# Mutating a nanobody against a Rieske domain-containing protein

The target is a Rieske domain-containing protein from Gemmatimonadota.

Target sequence: MRWRRNYDMVDQNQSHVWTRVAGLDQCAPGNLLGVEADGLRIVLANVDGTIYALEDQCSHQDLPLSDGYLEDDQVECIYHGARFDACTGTATALPGIKPVTTFNVDIRGGDIYVEIAG

Starting nanobody, numbered sequentially along the chain: EVQLLESGGGEVQPGGSLRLSCAASGFTISDNYMTWYRQAPGKQREWVSVIYDSGITQYAESVKGRFTISRDNAKNTLYLQMSSLRAEDTAVYYCVRDVTRRSKHAVRGDKYWGQGTLVTVKP

In silico complex, binder last:
Amino acid sequence: MRWRRNYDMVDQNQSHVWTRVAGLDQCAPGNLLGVEADGLRIVLANVDGTIYALEDQCSHQDLPLSDGYLEDDQVECIYHGARFDACTGTATALPGIKPVTTFNVDIRGGDIYVEIAG
Amino acid sequence: EVQLLESGGGEVQPGGSLRLSCAASGFTISDNYMTWYRQAPGKQREWVSVIYDSGITQYAESVKGRFTISRDNAKNTLYLQMSSLRAEDTAVYYCVRDVTRRSKHAVRGDKYWGQGTLVTVKP
């Protein structure tokens, strides 16, 4: 059985949906912003002009991260002080244990886009 | 080879103005996020301002209204116009190629730092 490389590996086989989620002016440096794209709740974190996007649920207790705050590059959940690295979603302080999903971000003009895997 | 060369630092009286320049080579500044950072003696580096590839700008609250980031794409040069300078603005100022648009996996982009230029605001 012969494996057909080009037949199976066309780049368009991967579904990529870039969705505008906010204006850049809506997420000032040092701030979090809760947004929604295609039914997903997403928190944007502006770390010194770099926008990161994470799933807007604290993996501890399923509470919205966007209710919390951003300290340097750490997102803190308001309820029990769980902390997550804004870039990687990795839990960095207890009671945070499970990582939070992250998403690719692109700034196009004055708008923030997030890539949602289809 | 990427190079960033800052200039324009010096001594200034309170309330004075300076314009910092950063000549870039090895890449096109308008395809990148370009950033100014500063570091005062004995303190951690502090973010100052960013200009996005689109030309949109953002500022740290401590400098908003007093500093203006800009660029000249034809000269591949980044600028920081500083006005109403205060003693707390004394620092080494760094031109930085920040966050790469090519990082699609939310990895901290490679930061390329210039050598820095010293700004001293006399008391």

All structures and binding outcomes here are computed predictions, not laboratory measurements.

## D53->P + R101->F

Binder D53, in CDR2, grazes target I107, while binder R101, in CDR3, has no steady partner. Does D53->P + R101->F improve on the starting design's affinity?

Result: No, predicted affinity is poorer, and the start remains the incumbent. The mutant cannot be placed reliably on the target. Proline may distort CDR2, but either mutation could be responsible.

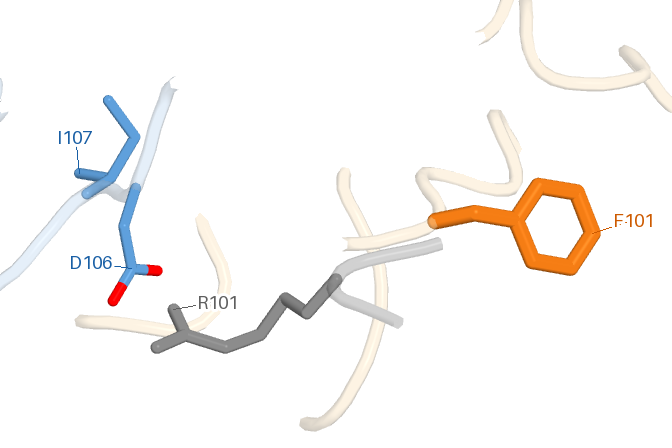
R101->F near target D106 and I107, with the old side chain gray, the new one orange and target residues blue. In every panel, a dashed line is a polar contact in that particular model; the text goes by what most predictions agree on, which may be fewer bonds.

## R108->G

Binder R108, in CDR3, forms salt bridges with target D73 and D85 and rests against target C87. Is binding diminished in the R108->G mutant?

Result: Yes, predicted binding is diminished. No dependable bound arrangement emerges, probably because glycine leaves the acidic pair without a positive partner.

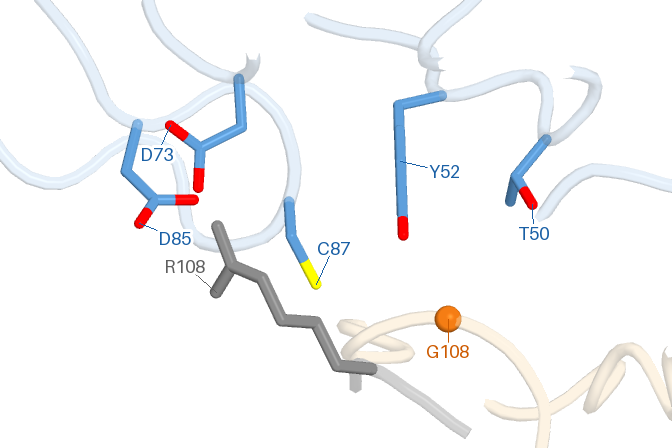
R108->G beside target Y52, D73, D85 and C87.

## Y33->N + Y52->F

Binder Y33, in CDR1, brushes target G49 and I107. Binder Y52, in CDR2, lies against target L24, G49 and I107 and hydrogen-bonds to that glycine's backbone. True or false: Y33->N + Y52->F would favor binding.

Result: False; it is predicted to disfavor binding. The binder's position becomes uncertain. Losing the Y52 hydroxyl is a plausible cause, though the mutations are not separated here.

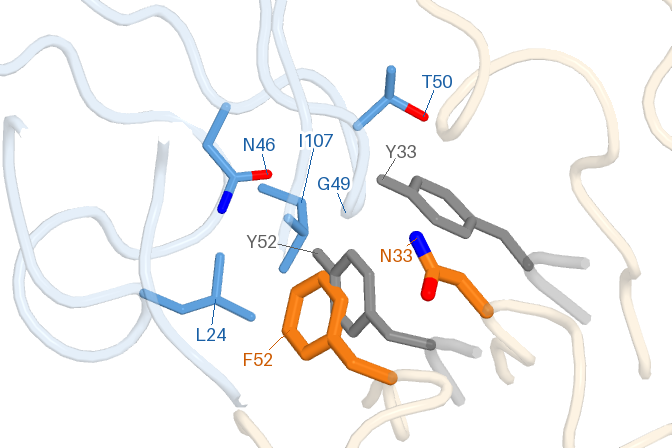
Y33->N + Y52->F with target L24, N46, G49 and I107.

## D53->I

Binder D53 makes only glancing contact with target I107. Would you call the D53->I mutant a stronger or weaker binder?

Result: Weaker, by prediction, with no convincing complex. The contacts do not explain why; aspartate may help shape the CDR2 turn.

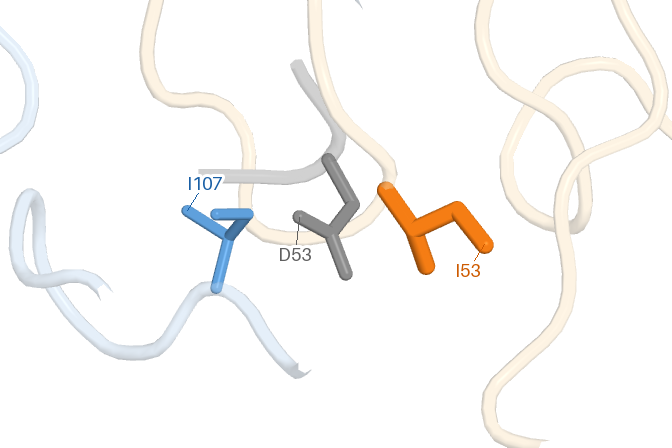
D53->I next to target I107.

## R108->I

Binder R108 pairs with target D73 and D85 and leans on target C87. Does the hydrophobic replacement R108->I give better affinity than the incumbent has?

Result: No, computed affinity is poorer, and the placement is unreliable. Like glycine, isoleucine lacks a charge, and its bulk apparently cannot replace the salt bridges.

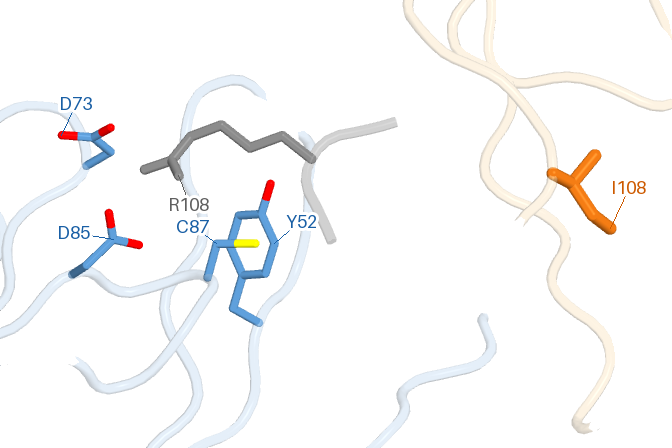
R108->I, overlaid on the incumbent's pose, with target D73, D85 and C87.

## D53->W + A106->L

Binder D53 skims target I107, and binder A106, in CDR3, skims target C87. Is binding diminished when D53->W + A106->L enlarges both?

Result: Yes, modelled binding is diminished, with no clear binding geometry. Every mutant that replaces D53 has fared worse, which casts suspicion on the tryptophan without clearing the leucine.

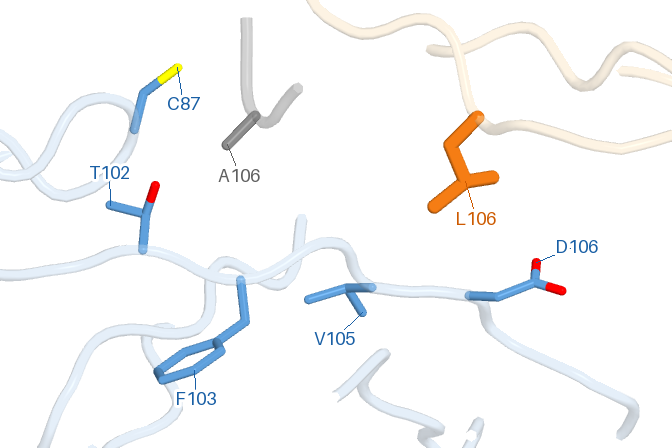
A106->L, overlaid on the incumbent's pose, with target C87, F103 and V105.

## Q58->Y

Binder Q58, in CDR2, sits against target P29 and hydrogen-bonds to target N46. True or false: Q58->Y would favor binding.

Result: True, by a large predicted margin, and this mutant becomes the incumbent. Y58 covers target A28 and P29 and hydrogen-bonds to the backbone of target L24 and D25. Binder Y52 takes over the bond to target N46. The ring probably suits this small nonpolar patch while carrying its hydroxyl within reach of the backbone.

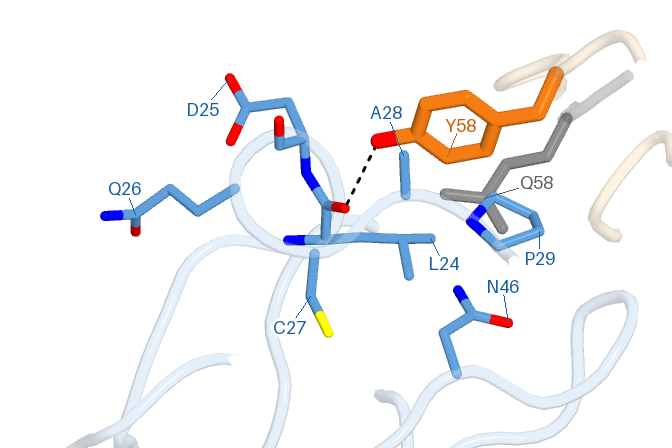
Q58->Y among target L24, D25, A28, P29 and N46.

## Y58->Q + R102->K

Binder Y58 engages target L24, D25, A28 and P29. Binder R102, in CDR3, forms a salt bridge with target D106 but lies near the like charge of target R108. Would Y58->Q + R102->K make a stronger or weaker binder?

Result: Far weaker in the prediction, and the binder shifts. Q58 regains its earlier contacts, binder Y52 loses target N46, and K102 only grazes target N104. Giving up the tyrosine probably explains much of this, though the lost salt bridge may contribute.

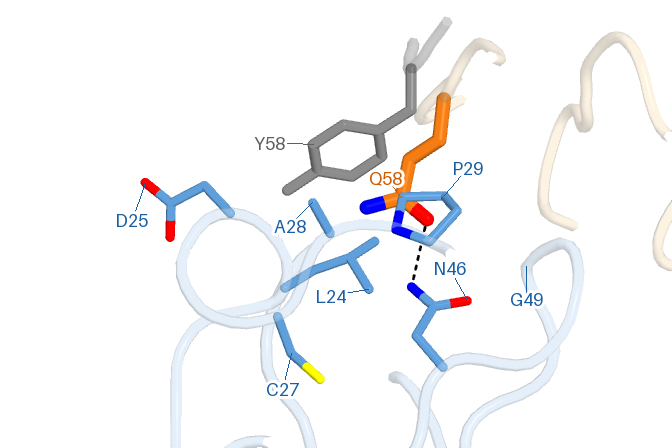
Y58->Q with target L24, D25, A28, P29 and N46.

## D98->K + R108->K

In CDR3, binder D98 hydrogen-bonds to target T50, and binder R108 bridges target D73 and D85. Does D98->K + R108->K give better affinity than the incumbent has?

Result: No, predicted affinity is about equal, and neither mutation is kept. K98 rests against target T50, while K108 preserves both salt bridges and the contact with target C87. Positive charge seems to be what binder position 108 needs.

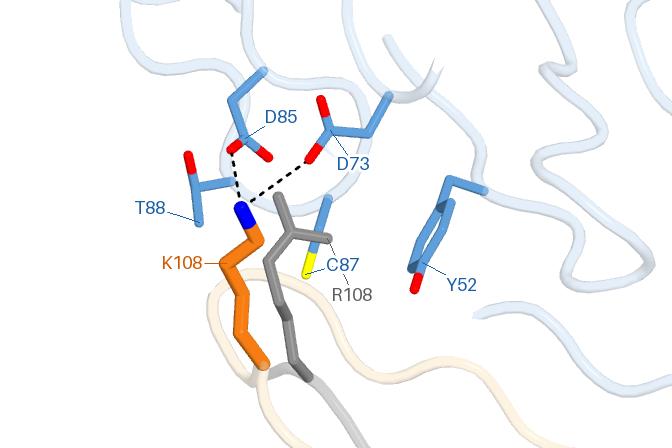
R108->K facing target D73, D85 and C87.

## Y58->L + V107->L

Binder Y58 covers target A28 and P29 and bonds to the nearby backbone; binder V107, in CDR3, brushes target C87. Is binding diminished in the Y58->L + V107->L mutant?

Result: Yes, expected binding is diminished. The binder shifts, L58 only skims target P29, N46 and G49, and binder Y52 loses its bond to target N46. L107 still brushes target C87. The likelier cause is position 58, where leucine lacks tyrosine's reach and hydroxyl.

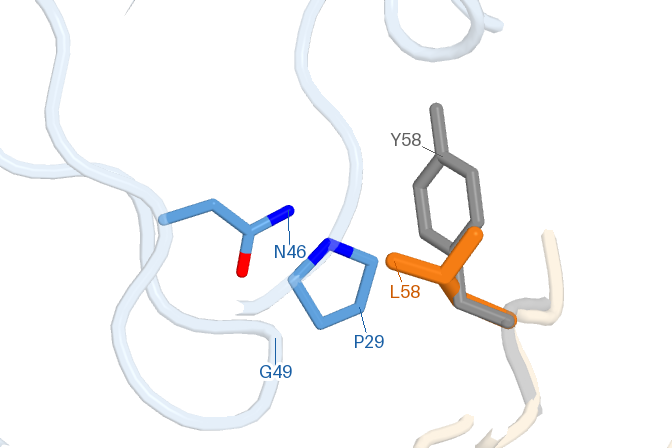
Y58->L, with the old binder overlaid on the new pose, near target P29, N46 and G49.

## Y33->P + A106->E

In the incumbent, binder Y33 lies against target I107, and binder A106 shares a backbone hydrogen bond with target C87. True or false: Y33->P + A106->E would favor binding.

Result: True; predicted binding improves greatly, and both mutations join Y58 in the new incumbent. Neither new residue touches the target steadily, but binder V50 now meets target G49, and binder T100 meets target I107. The benefit may come indirectly through loop shape, and cannot be assigned to either mutation alone.

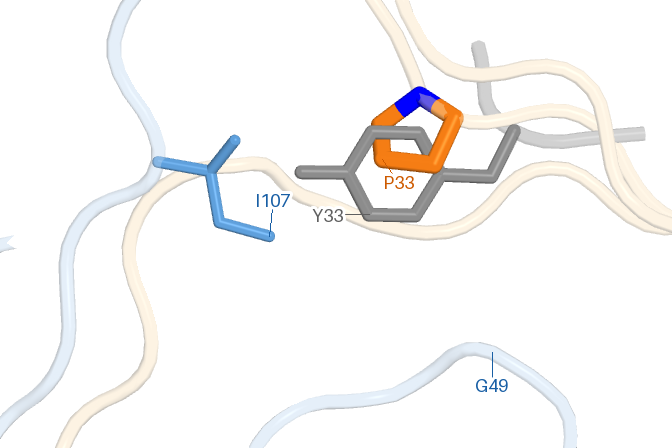
Y33->P near target G49 and I107.

## T100->Y + K104->G

In CDR3, binder T100 touches target I107 and pairs with its backbone. Binder K104 lies along target T102 and F103, with a backbone hydrogen bond to target N104. Would T100->Y + K104->G make a stronger or weaker binder?

Result: Weaker, as modelled. Y100 spreads over target T50, I51 and V105 through I107, bonding to the I51 backbone, but G104 has no steady contact. The binder shifts, and its Y52, R101 and R102 each lose some packing. Crowding by tyrosine or loosening by glycine may outweigh the added contacts.

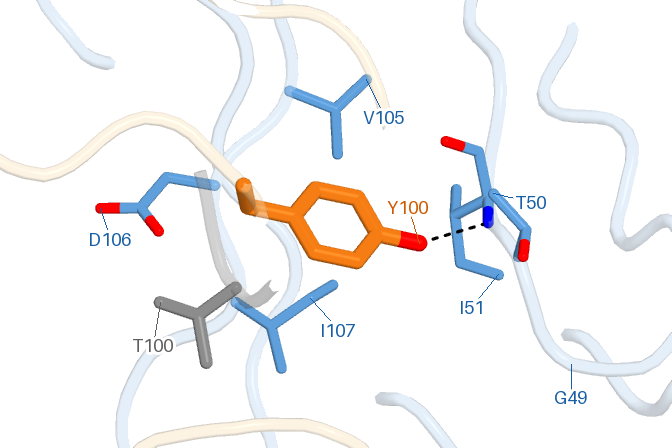
T100->Y among target T50, I51, V105, D106 and I107.

## R102->F

Binder R102 now rests on target T50 and Y52 and pairs backbone to backbone with target V105. Does R102->F give better affinity than the incumbent has?

Result: No, predicted affinity is far poorer. F102 contacts target N104 instead, binder T100 loses its hold on target I107, and binder R101 leaves target W18. The rigid ring seems to disrupt CDR3's pairing with the target strand.

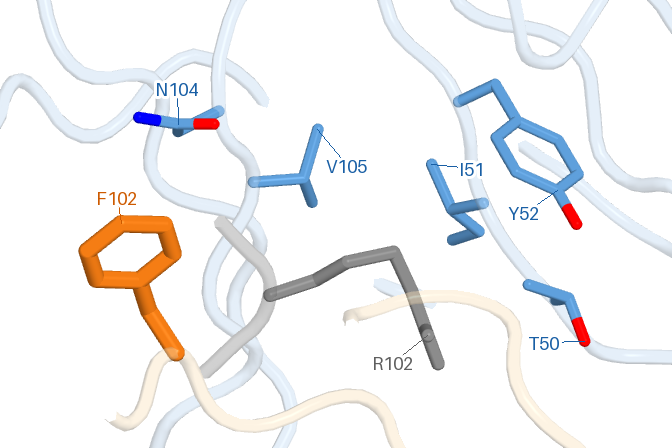
R102->F with target T50, Y52, N104 and V105.

## Y58->N + K104->G

Binder Y58 bonds to the target L24 backbone and covers target A28 and P29, while binder K104 engages target T102 through N104. Is binding diminished in the Y58->N + K104->G mutant?

Result: Yes, computed binding is greatly diminished, and no trustworthy placement is found. Shortening both side chains probably loosens two separate parts of the interface at once.

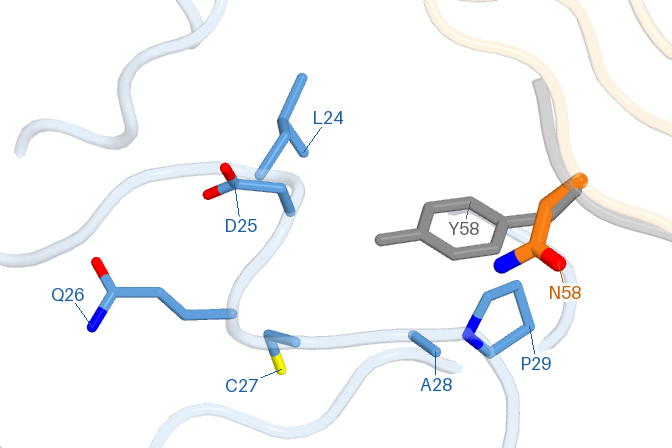
Y58->N, overlaid on the incumbent's pose, with target L24, A28 and P29.

## Y52->F

Binder Y52 nestles against target L24, G49 and I107, hydrogen-bonding to target N46 and the G49 backbone. True or false: Y52->F, which removes only the hydroxyl, would favor binding.

Result: False; it is predicted to disfavor binding sharply. F52 still touches target L24 and G49, but both hydrogen bonds vanish, and neither it nor binder T100 stays packed against target I107. The hydroxyl probably holds the ring in position.

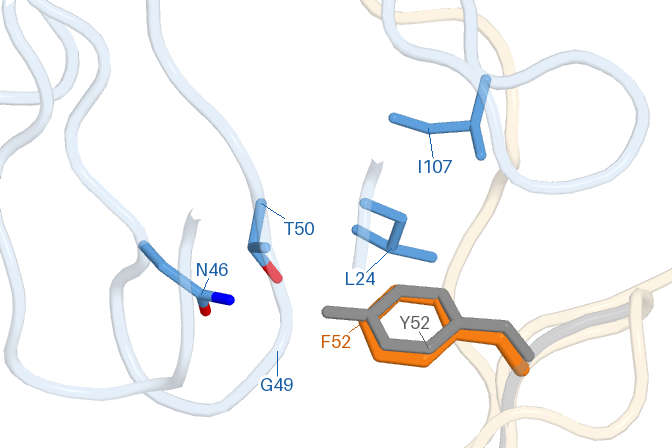
Y52->F among target L24, N46, G49 and I107.

## What this target wants from a binder

The best design carries Y33->P + Q58->Y + A106->E and is predicted to bind far better than the start, with a confidently modelled interface.

Final sequence: EVQLLESGGGEVQPGGSLRLSCAASGFTISDNPMTWYRQAPGKQREWVSVIYDSGITYYAESVKGRFTISRDNAKNTLYLQMSSLRAEDTAVYYCVRDVTRRSKHEVRGDKYWGQGTLVTVKP

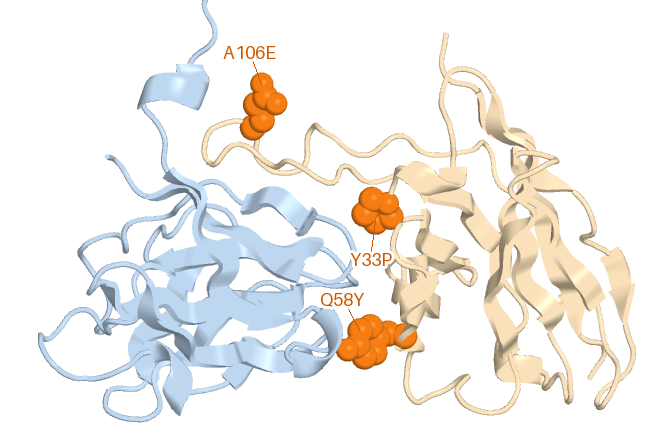
The final complex, with the target pale blue, the binder pale orange and the side chains of Y33->P + Q58->Y + A106->E as orange spheres.

In CDR2, the predictions favor tyrosines at binder positions 52 and 58, each combining ring packing with hydrogen bonding. The first sits by target L24, N46 and G49, and the second covers target A28 and P29. Binder framework residues Y37 and W47, which are not varied here, add hydrogen bonds to target D48.

In CDR3, they favor a positive side chain, arginine or apparently lysine, at binder position 108, facing target D73 and D85. They also favor keeping binder T100, R102 and K104, whose backbone hydrogen bonds follow the target strand from N104 to I107. Binder P33 and E106 are favored together, despite lacking steady contacts.

The predictions argue against removing either CDR2 tyrosine's hydroxyl, most clearly at binder position 52, and against an uncharged residue at 108 or phenylalanine at 102. Hydrophobic replacements for binder D53 also fare poorly, as do tyrosine at 100 and glycine at 104, though those last two appear only in combined mutants.